# Antibody variants against a Microvirga AprI/Inh family metalloprotease inhibitor

Target, an AprI/Inh family metalloprotease inhibitor from Microvirga: MISKDDPGPPAPSAGPAHESPPGVFTAPKRASSFAGSWRATDSKGVSCTIHLSSVSSLDLYKASISKCASESLRNVNTWSFSPDRIVLFSRGSEIAQLSGTEASLRGTLGTSGLALTMTR

Starting antibody Fv, numbered sequentially along each chain: VH: EVHLVESGGALVKPGGSLKLSCAASGFNSKNDGMSWVRQTPDKRLEWVATIIGSGGRTYYPDSVKGQFTISRDNAKNTLYLQMSSLKSEDTAMYYCSISDSGVKDYWGQGTSVTVSS VL: DVLMTQTPLSLPVSLGDQASISCKSSQSFVDIDGGTFFEWYLQKPGQSPKLLVYKVSDRVSGVPDRFSGSGSGTDFTLKISRVEAEDLGTYYCFQYQLPNQAFGGGTKLEIK

This is the structural model for those sequences.
Amino acid sequence: MISKDDPGPPAPSAGPAHESPPGVFTAPKRASSFAGSWRATDSKGVSCTIHLSSVSSLDLYKASISKCASESLRNVNTWSFSPDRIVLFSRGSEIAQLSGTEASLRGTLGTSGLALTMTR
Amino acid sequence: EVHLVESGGALVKPGGSLKLSCAASGFNSKNDGMSWVRQTPDKRLEWVATIIGSGGRTYYPDSVKGQFTISRDNAKNTLYLQMSSLKSEDTAMYYCSISDSGVKDYWGQGTSVTVSS
Amino acid sequence: DVLMTQTPLSLPVSLGDQASISCKSSQSFVDIDGGTFFEWYLQKPGQSPKLLVYKVSDRVSGVPDRFSGSGSGTDFTLKISRVEAEDLGTYYCFQYQLPNQAFGGGTKLEIK
Repeated sequence: MISKDDPGPPAPSAGPAHESPPGVFTAPKRASSFAGSWRATDSKGVSCTIHLSSVSSLDLYKASISKCASESLRNVNTWSFSPDRIVLFSRGSEIAQLSGTEASLRGTLGTSGLALTMTR
Repeated sequence: EVHLVESGGALVKPGGSLKLSCAASGFNSKNDGMSWVRQTPDKRLEWVATIIGSGGRTYYPDSVKGQFTISRDNAKNTLYLQMSSLKSEDTAMYYCSISDSGVKDYWGQGTSVTVSS
Repeated sequence: DVLMTQTPLSLPVSLGDQASISCKSSQSFVDIDGGTFFEWYLQKPGQSPKLLVYKVSDRVSGVPDRFSGSGSGTDFTLKISRVEAEDLGTYYCFQYQLPNQAFGGGTKLEIK
């Protein structure tokens, strides 16, 4: 069984690229900081509920989708974390890249180029 | 229209090495997952390698980990499989495949690898 | 690793018959809104495999509605309501769980 814990350090440093200002003392960001349920909405108002799990295999984490009107998002099944972004995947294809805070993420859908926002 | 053409299959002796190529055309595969799947003489299908993301994250089953290396050259739209320490169990037809946005699959015609003394 | 067991290994039919192919997984899948990809492939002689059904029950565009997939947990089924000559070949179940991928052993659909 591969560890599911976020590999990020406990140091109080600014995390990956997101809307938070740099230079404020913050805990290091990890994948578990972004886990949970999110409302994802594209620029056409089409929305889904995305659950980001801390359950992982190697460096990929399980994701699931519900209440989804988006054809591109409804097949998302995994996600990855790095200090500057989150990537959503379907069977290894990149569906979206997002950055921001633990409450608000922004990015684009790779298939259409539409803006994508995730909030909670 | 996506087309995938595998090449580089050969007859090799046990312990040998071989590098397979898969040329993709009609599609930019930078964002899509790409894989190698082999079909052994008994017609079983086995996943052997996947590469995902623009940074090239790679994944392998335990059976070939440390023996095979998947890579790609996005400028050439080409996927590779470097195989080393080949054994008779590696005899198979090797297919490349690409997942278009995670819902459509494209497969090549395969390239044959035979490991025999 | 996940083991996928298909039955039967060979399925002889007459044209127009109903056919049913079973696939069992060694591990349970969570089938909530596409949390697990489970698929069926058809490989005709001399060809590479082609995807027929994904997400358990969704047909790829152009696949006739006589094909239907179903199942959950560890048990999955592909049914063909009226077999036609173009349906002959070997069927493989397949699943993608996190980065790992596993195929079933195959079921050869053939004429009696």

All structures, and all gains or losses in binding, are computed rather than measured.

## 1. Heavy Y59M/light L98Y

In the starting design, our current lead, heavy Tyr59 packs against target Leu58 and Leu60 and hydrogen-bonds to Asp59. Light Leu98 rests on target Ser57 and Lys62.

The pair is predicted to be tolerated, and the lead stays. In a shifted pose, heavy Met59 keeps the leucine contacts without the hydrogen bond, while light Tyr98 only grazes target Lys62. New hydrogen bonds to target Asp59 may offset the losses.

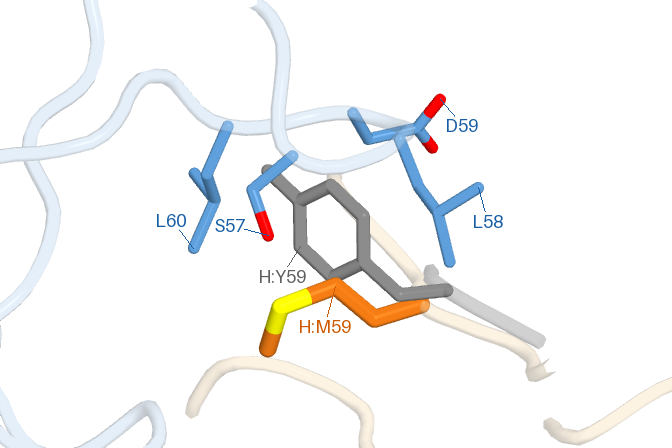
Heavy Y59M near target Leu58, Asp59 and Leu60, with the old binder laid onto the new pose (old side chain gray, new orange, target blue). Dashes in these pictures mark polar contacts in a single prediction; the text follows the consensus of the predictions, so the two can differ.

## 2. Heavy R57N/light I32R

Heavy Arg57 forms a salt bridge with target Asp59 and a hydrogen bond to Ser80. Light Ile32 brushes target Ser64.

Computed binding goes down. Heavy Asn57 still hydrogen-bonds to target Asp59, but light Arg32 finds no stable partner. Losing the arginine's reach and charge at heavy 57 is a plausible cost.

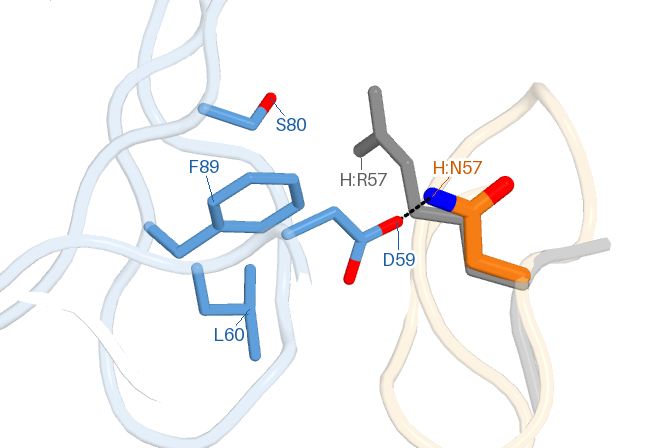
Heavy R57N near target Asp59, Leu60, Ser80 and Phe89.

## 3. Light G34A/Y54W

Light Gly34 has no lasting target contact, and framework Tyr54 skims target Arg74 and Asn75.

The combination is computed to be unfavorable. No reliable pose emerges, so contacts cannot explain the result.

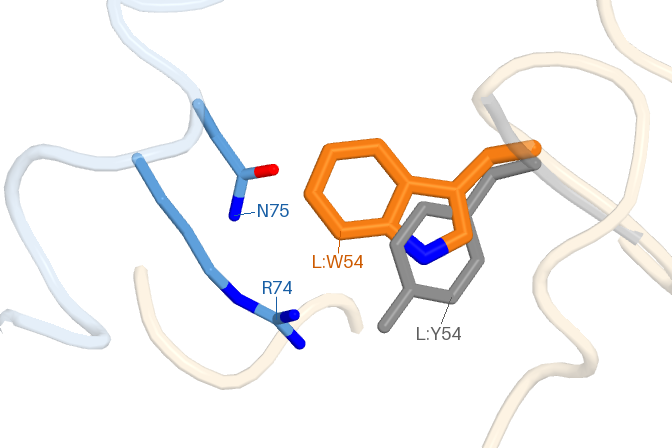
Light Y54W near target Arg74 and Asn75, with the variant laid onto the earlier pose.

## 4. Light D33E/F37R

Light Asp33 makes no consistent contact, while Phe37 lies against target Asn75 and Asn77.

Computed binding drops sharply, and the pose is uncertain. Arginine may be a poor substitute because it removes a flat packing surface and brings positive charge near target Arg91.

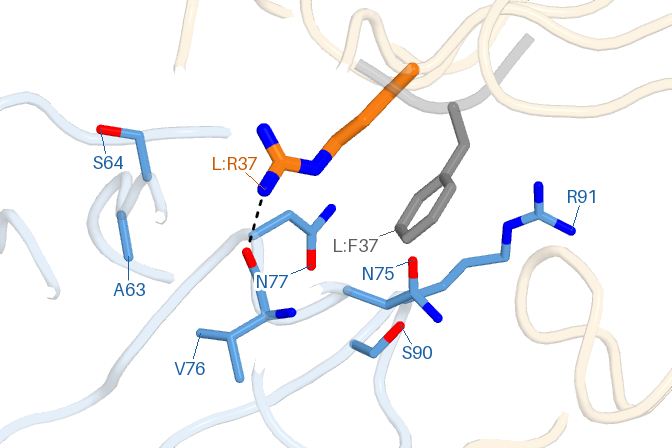
Light F37R with target Asn75, Asn77 and Arg91.

## 5. Heavy G53L/light L98Y

Heavy Gly53 lightly touches target Phe89, Gly92 and Glu94. Light Leu98 contacts target Ser57 and Lys62.

This variant is predicted to be very damaging and has no dependable pose. Since light L98Y is tolerated in variant 1, suspicion falls on heavy Leu53, which may not fit where glycine does.

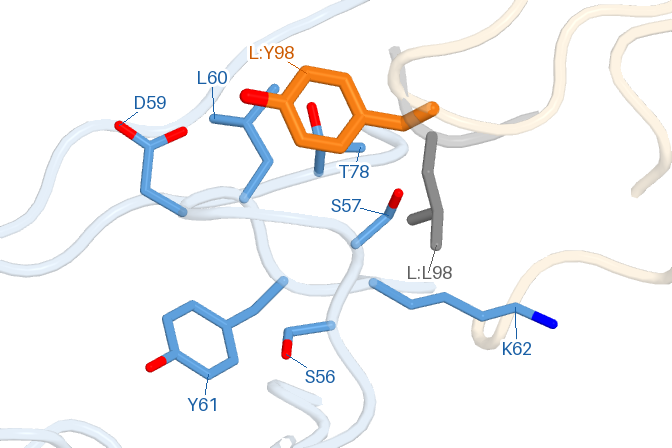
Light L98Y near target Ser57, Leu60, Lys62 and Thr78, with the variant laid onto the earlier pose.

## 6. Heavy G53N/S101I

Heavy Gly53 sits beside target Phe89, Gly92 and Glu94, and heavy Ser101 grazes target Ser90, Ser93, Ile95 and Thr111.

Together the mutations are computed to be unfavorable. Heavy Asn53 hydrogen-bonds to target Gly92 and Glu94, and heavy Ile101 packs on Arg91 and bonds to Asn75 through the backbone. However, neighboring heavy Ile52, Ser54 and Arg57 all lose contacts, suggesting that the added bulk unsettles CDR-H2.

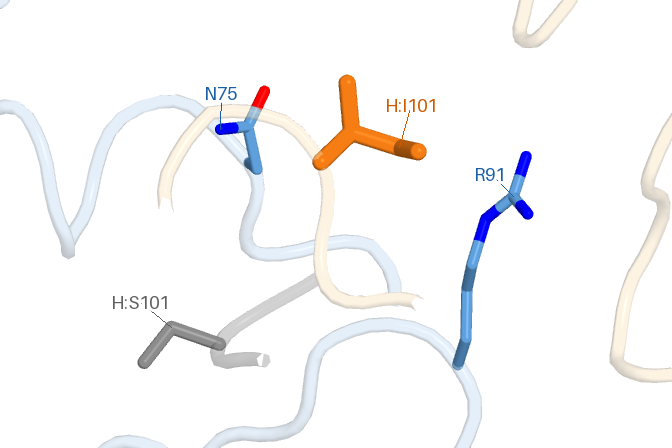
Heavy S101I near target Asn75 and Arg91, with the old binder laid onto the new pose.

## 7. Light I32S/F37W

Light Ile32 just reaches target Ser64, and light Phe37 covers target Asn75 and Asn77.

Computed binding holds steady, so the lead is kept. Light Ser32 has no stable contact, while Trp37 retains both asparagines and reaches target Arg91. The site appears to have room for a larger ring.

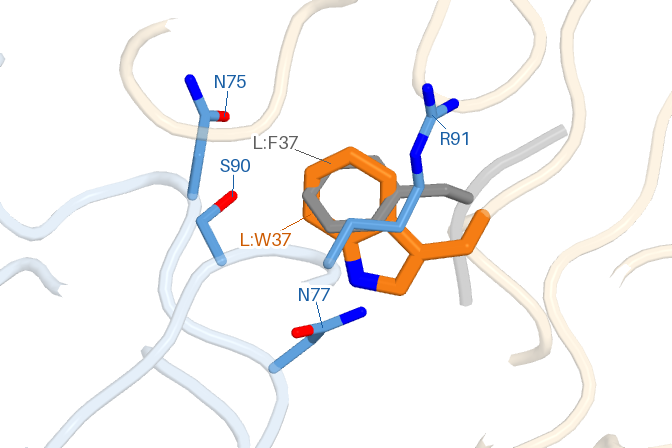
Light F37W with target Asn75, Asn77, Ser90 and Arg91.

## 8. Heavy G33H/Y59N

Heavy Gly33 makes backbone hydrogen bonds to target Gly92 and Ser93. Heavy Tyr59 contacts the target's Leu58–Leu60 loop.

The pair is computed to be strongly unfavorable, with no trustworthy pose. Histidine could obstruct the close backbone approach, and asparagine offers little to the leucines. Either might be responsible.

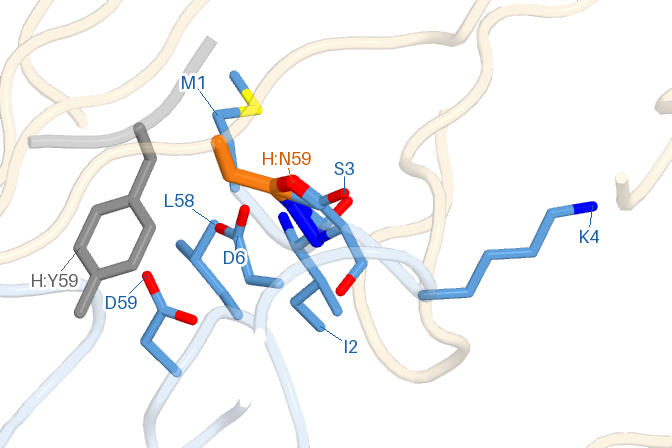
Heavy Y59N with target Leu58, Asp59 and N-terminal residues.

## 9. Heavy N31H/G102N

Heavy Asn31 pairs backbone to backbone with target Glu94, whereas heavy Gly102 has no steady partner.

Both mutations together are predicted to be tolerated, and neither is kept. Heavy His31 preserves the pairing and adds a hydrogen bond to target Glu94, while heavy Asn102 stays unengaged. A backbone contact probably leaves some freedom in the side chain.

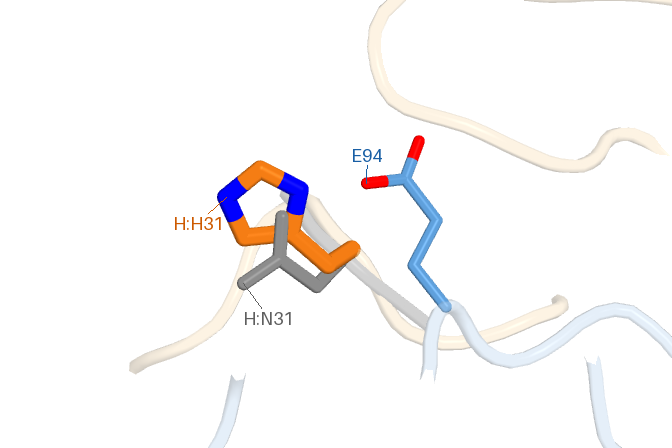
Heavy N31H beside target Glu94.

## 10. Heavy G53L/light G34L

Heavy Gly53 borders target Phe89, Gly92 and Glu94. Light Gly34 makes no persistent contact.

Computed binding goes down steeply, and the pose is unresolved. This echoes variant 5 and again suggests crowding at heavy 53, although light Leu34 may contribute.

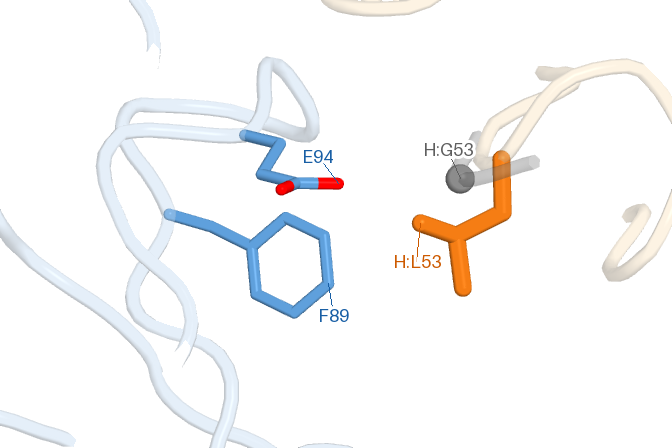
Heavy G53L near target Phe89 and Glu94.

## 11. Heavy S99N/light L98V

Heavy Ser99 has a backbone hydrogen bond to target Ser93, and light Leu98 leans on target Ser57 and Lys62.

The pair is predicted to be advantageous and becomes the current lead. Heavy Asn99 only brushes target Arg91. Light Val98 makes a backbone hydrogen bond to target Ser57 and packs against Leu60 and Thr78. The shorter side chain may seat CDR-L3 better, though neither mutation is tested alone.

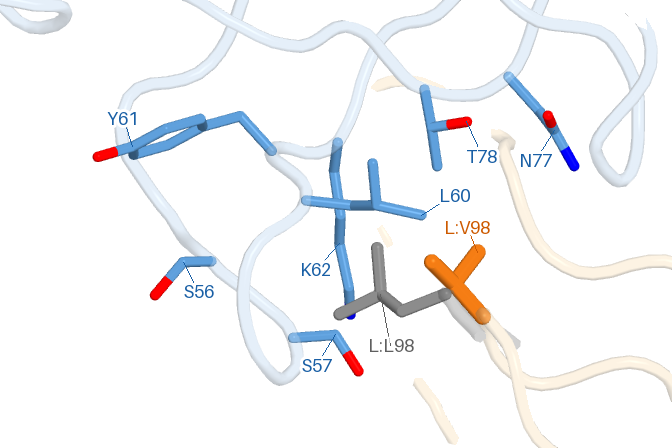
Light L98V with target Ser57, Leu60, Lys62 and Thr78.

## 12. Heavy G33P/light F29I

Heavy Gly33 bonds through its backbone to target Gly92 and Ser93. Light Phe29 grazes target Lys62.

Relative to the new lead, this is predicted to be severely damaging, and no reliable pose is found. Proline lacks a backbone NH and restricts the loop, which could break the pairing. The share of light Ile29 is unknown.

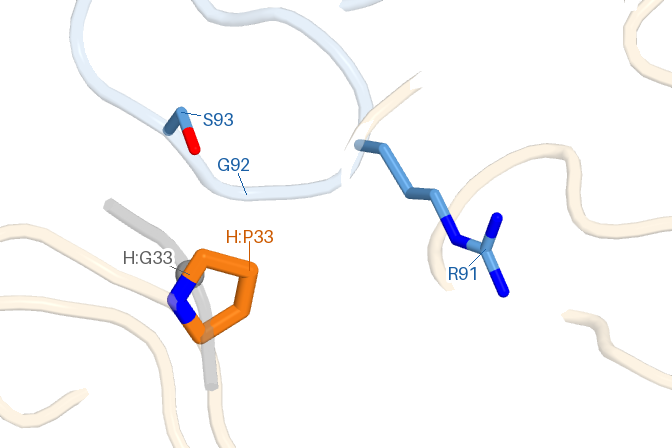
Heavy G33P near target Arg91, Gly92 and Ser93.

## 13. Heavy Y59W/light E39F

Heavy Tyr59 packs along target Leu58–Leu60 and hydrogen-bonds to Asp59. Light Glu39 forms a salt bridge with target Arg91.

Computed binding falls a long way. Heavy Trp59 keeps the leucine contacts but loses the hydrogen bond, and light Phe39 hardly meets target Arg91. Methionine loses the same hydrogen bond in variant 1 without a predicted penalty, so the missing salt bridge is the likelier cause.

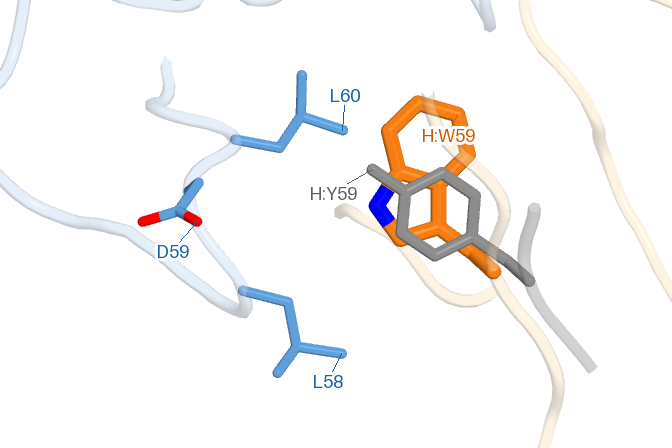
Heavy Y59W against target Leu58, Asp59 and Leu60.

## 14. Heavy D32N/I52R

Heavy Asp32 hydrogen-bonds to target Ser93, and heavy Ile52 packs against target Leu60, Phe89 and Gly92.

The variant is computed to be unfavorable. Heavy Asn32 loses the hydrogen bond. Heavy Arg52 gives up target Leu60 but keeps Phe89 and Gly92 and gains a salt bridge with Asp59. Placing a charge against this largely nonpolar patch may cost more than the bridge returns.

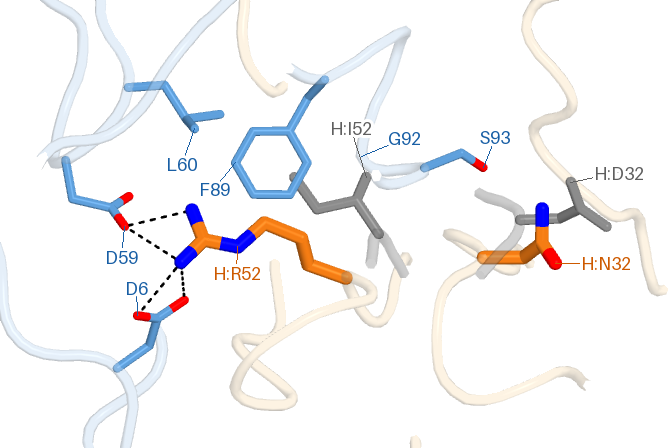
Heavy I52R and D32N with target Asp59, Leu60, Phe89, Gly92 and Ser93.

## 15. Heavy I52L/light F37W

Heavy Ile52 sits on target Leu60, Phe89 and Gly92. In the current lead, light Phe37 packs against target Asn77.

Computed binding goes up, making this the current lead. Heavy Leu52 keeps target Phe89 and Gly92, and light Trp37 spreads over Asn75, Val76 and Asn77. Better packing may outweigh the loss of the heavy Arg57 salt bridge and the heavy Asp32 hydrogen bond. Light F37W also appears in the neutral variant 7, so its benefit may depend on context.

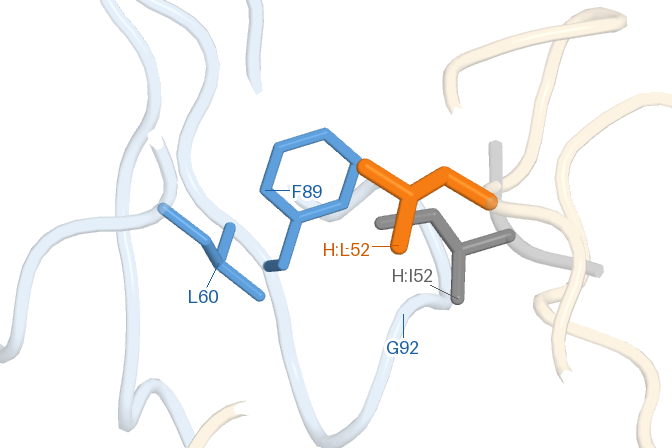
Heavy I52L with target Leu60, Phe89 and Gly92.

## Final design

Variant 15 is the best overall, carrying heavy I52L/S99N and light F37W/L98V. It has a confidently modelled interface and is predicted to bind far better than the start.

Final sequence: VH: EVHLVESGGALVKPGGSLKLSCAASGFNSKNDGMSWVRQTPDKRLEWVATILGSGGRTYYPDSVKGQFTISRDNAKNTLYLQMSSLKSEDTAMYYCSINDSGVKDYWGQGTSVTVSS VL: DVLMTQTPLSLPVSLGDQASISCKSSQSFVDIDGGTWFEWYLQKPGQSPKLLVYKVSDRVSGVPDRFSGSGSGTDFTLKISRVEAEDLGTYYCFQYQVPNQAFGGGTKLEIK

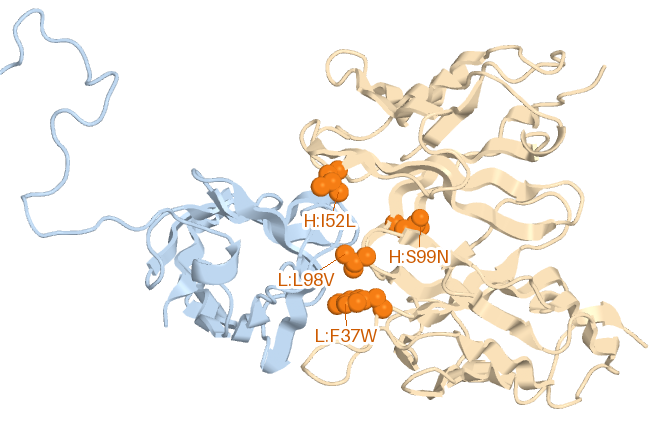
The final complex, with the target pale blue, the binder pale orange and the mutated side chains as orange spheres.

## What the predictions favor

The predictions favor a close fit around target Arg91–Glu94. Light Glu39 supplies a negative charge to Arg91, light Tyr41 and heavy Asn99 hydrogen-bond to it, and light Phe94 and Tyr96 pack against it. Glycines at heavy 33 and 53 pair with the backbone of target Gly92, while heavy 31 pairs with Glu94 and accepts asparagine or histidine.

Around this core, the favored side chains are aliphatic at heavy 52 against target Phe89, aromatic at light 37 over target Asn75–Asn77, and compact and nonpolar at light 98 beside target Leu60 and Thr78. Heavy 59 suits tyrosine or methionine against the target's leucines. Heavy Arg57 looks worth keeping, although it ends up bonding to target backbone rather than forming a salt bridge.

The changes to avoid appear to be replacing heavy Gly33, heavy Gly53 or light Gly34, removing the charge of light Glu39, and putting arginine at heavy 52 or light 37. Each is inferred from paired mutations, so none is established alone.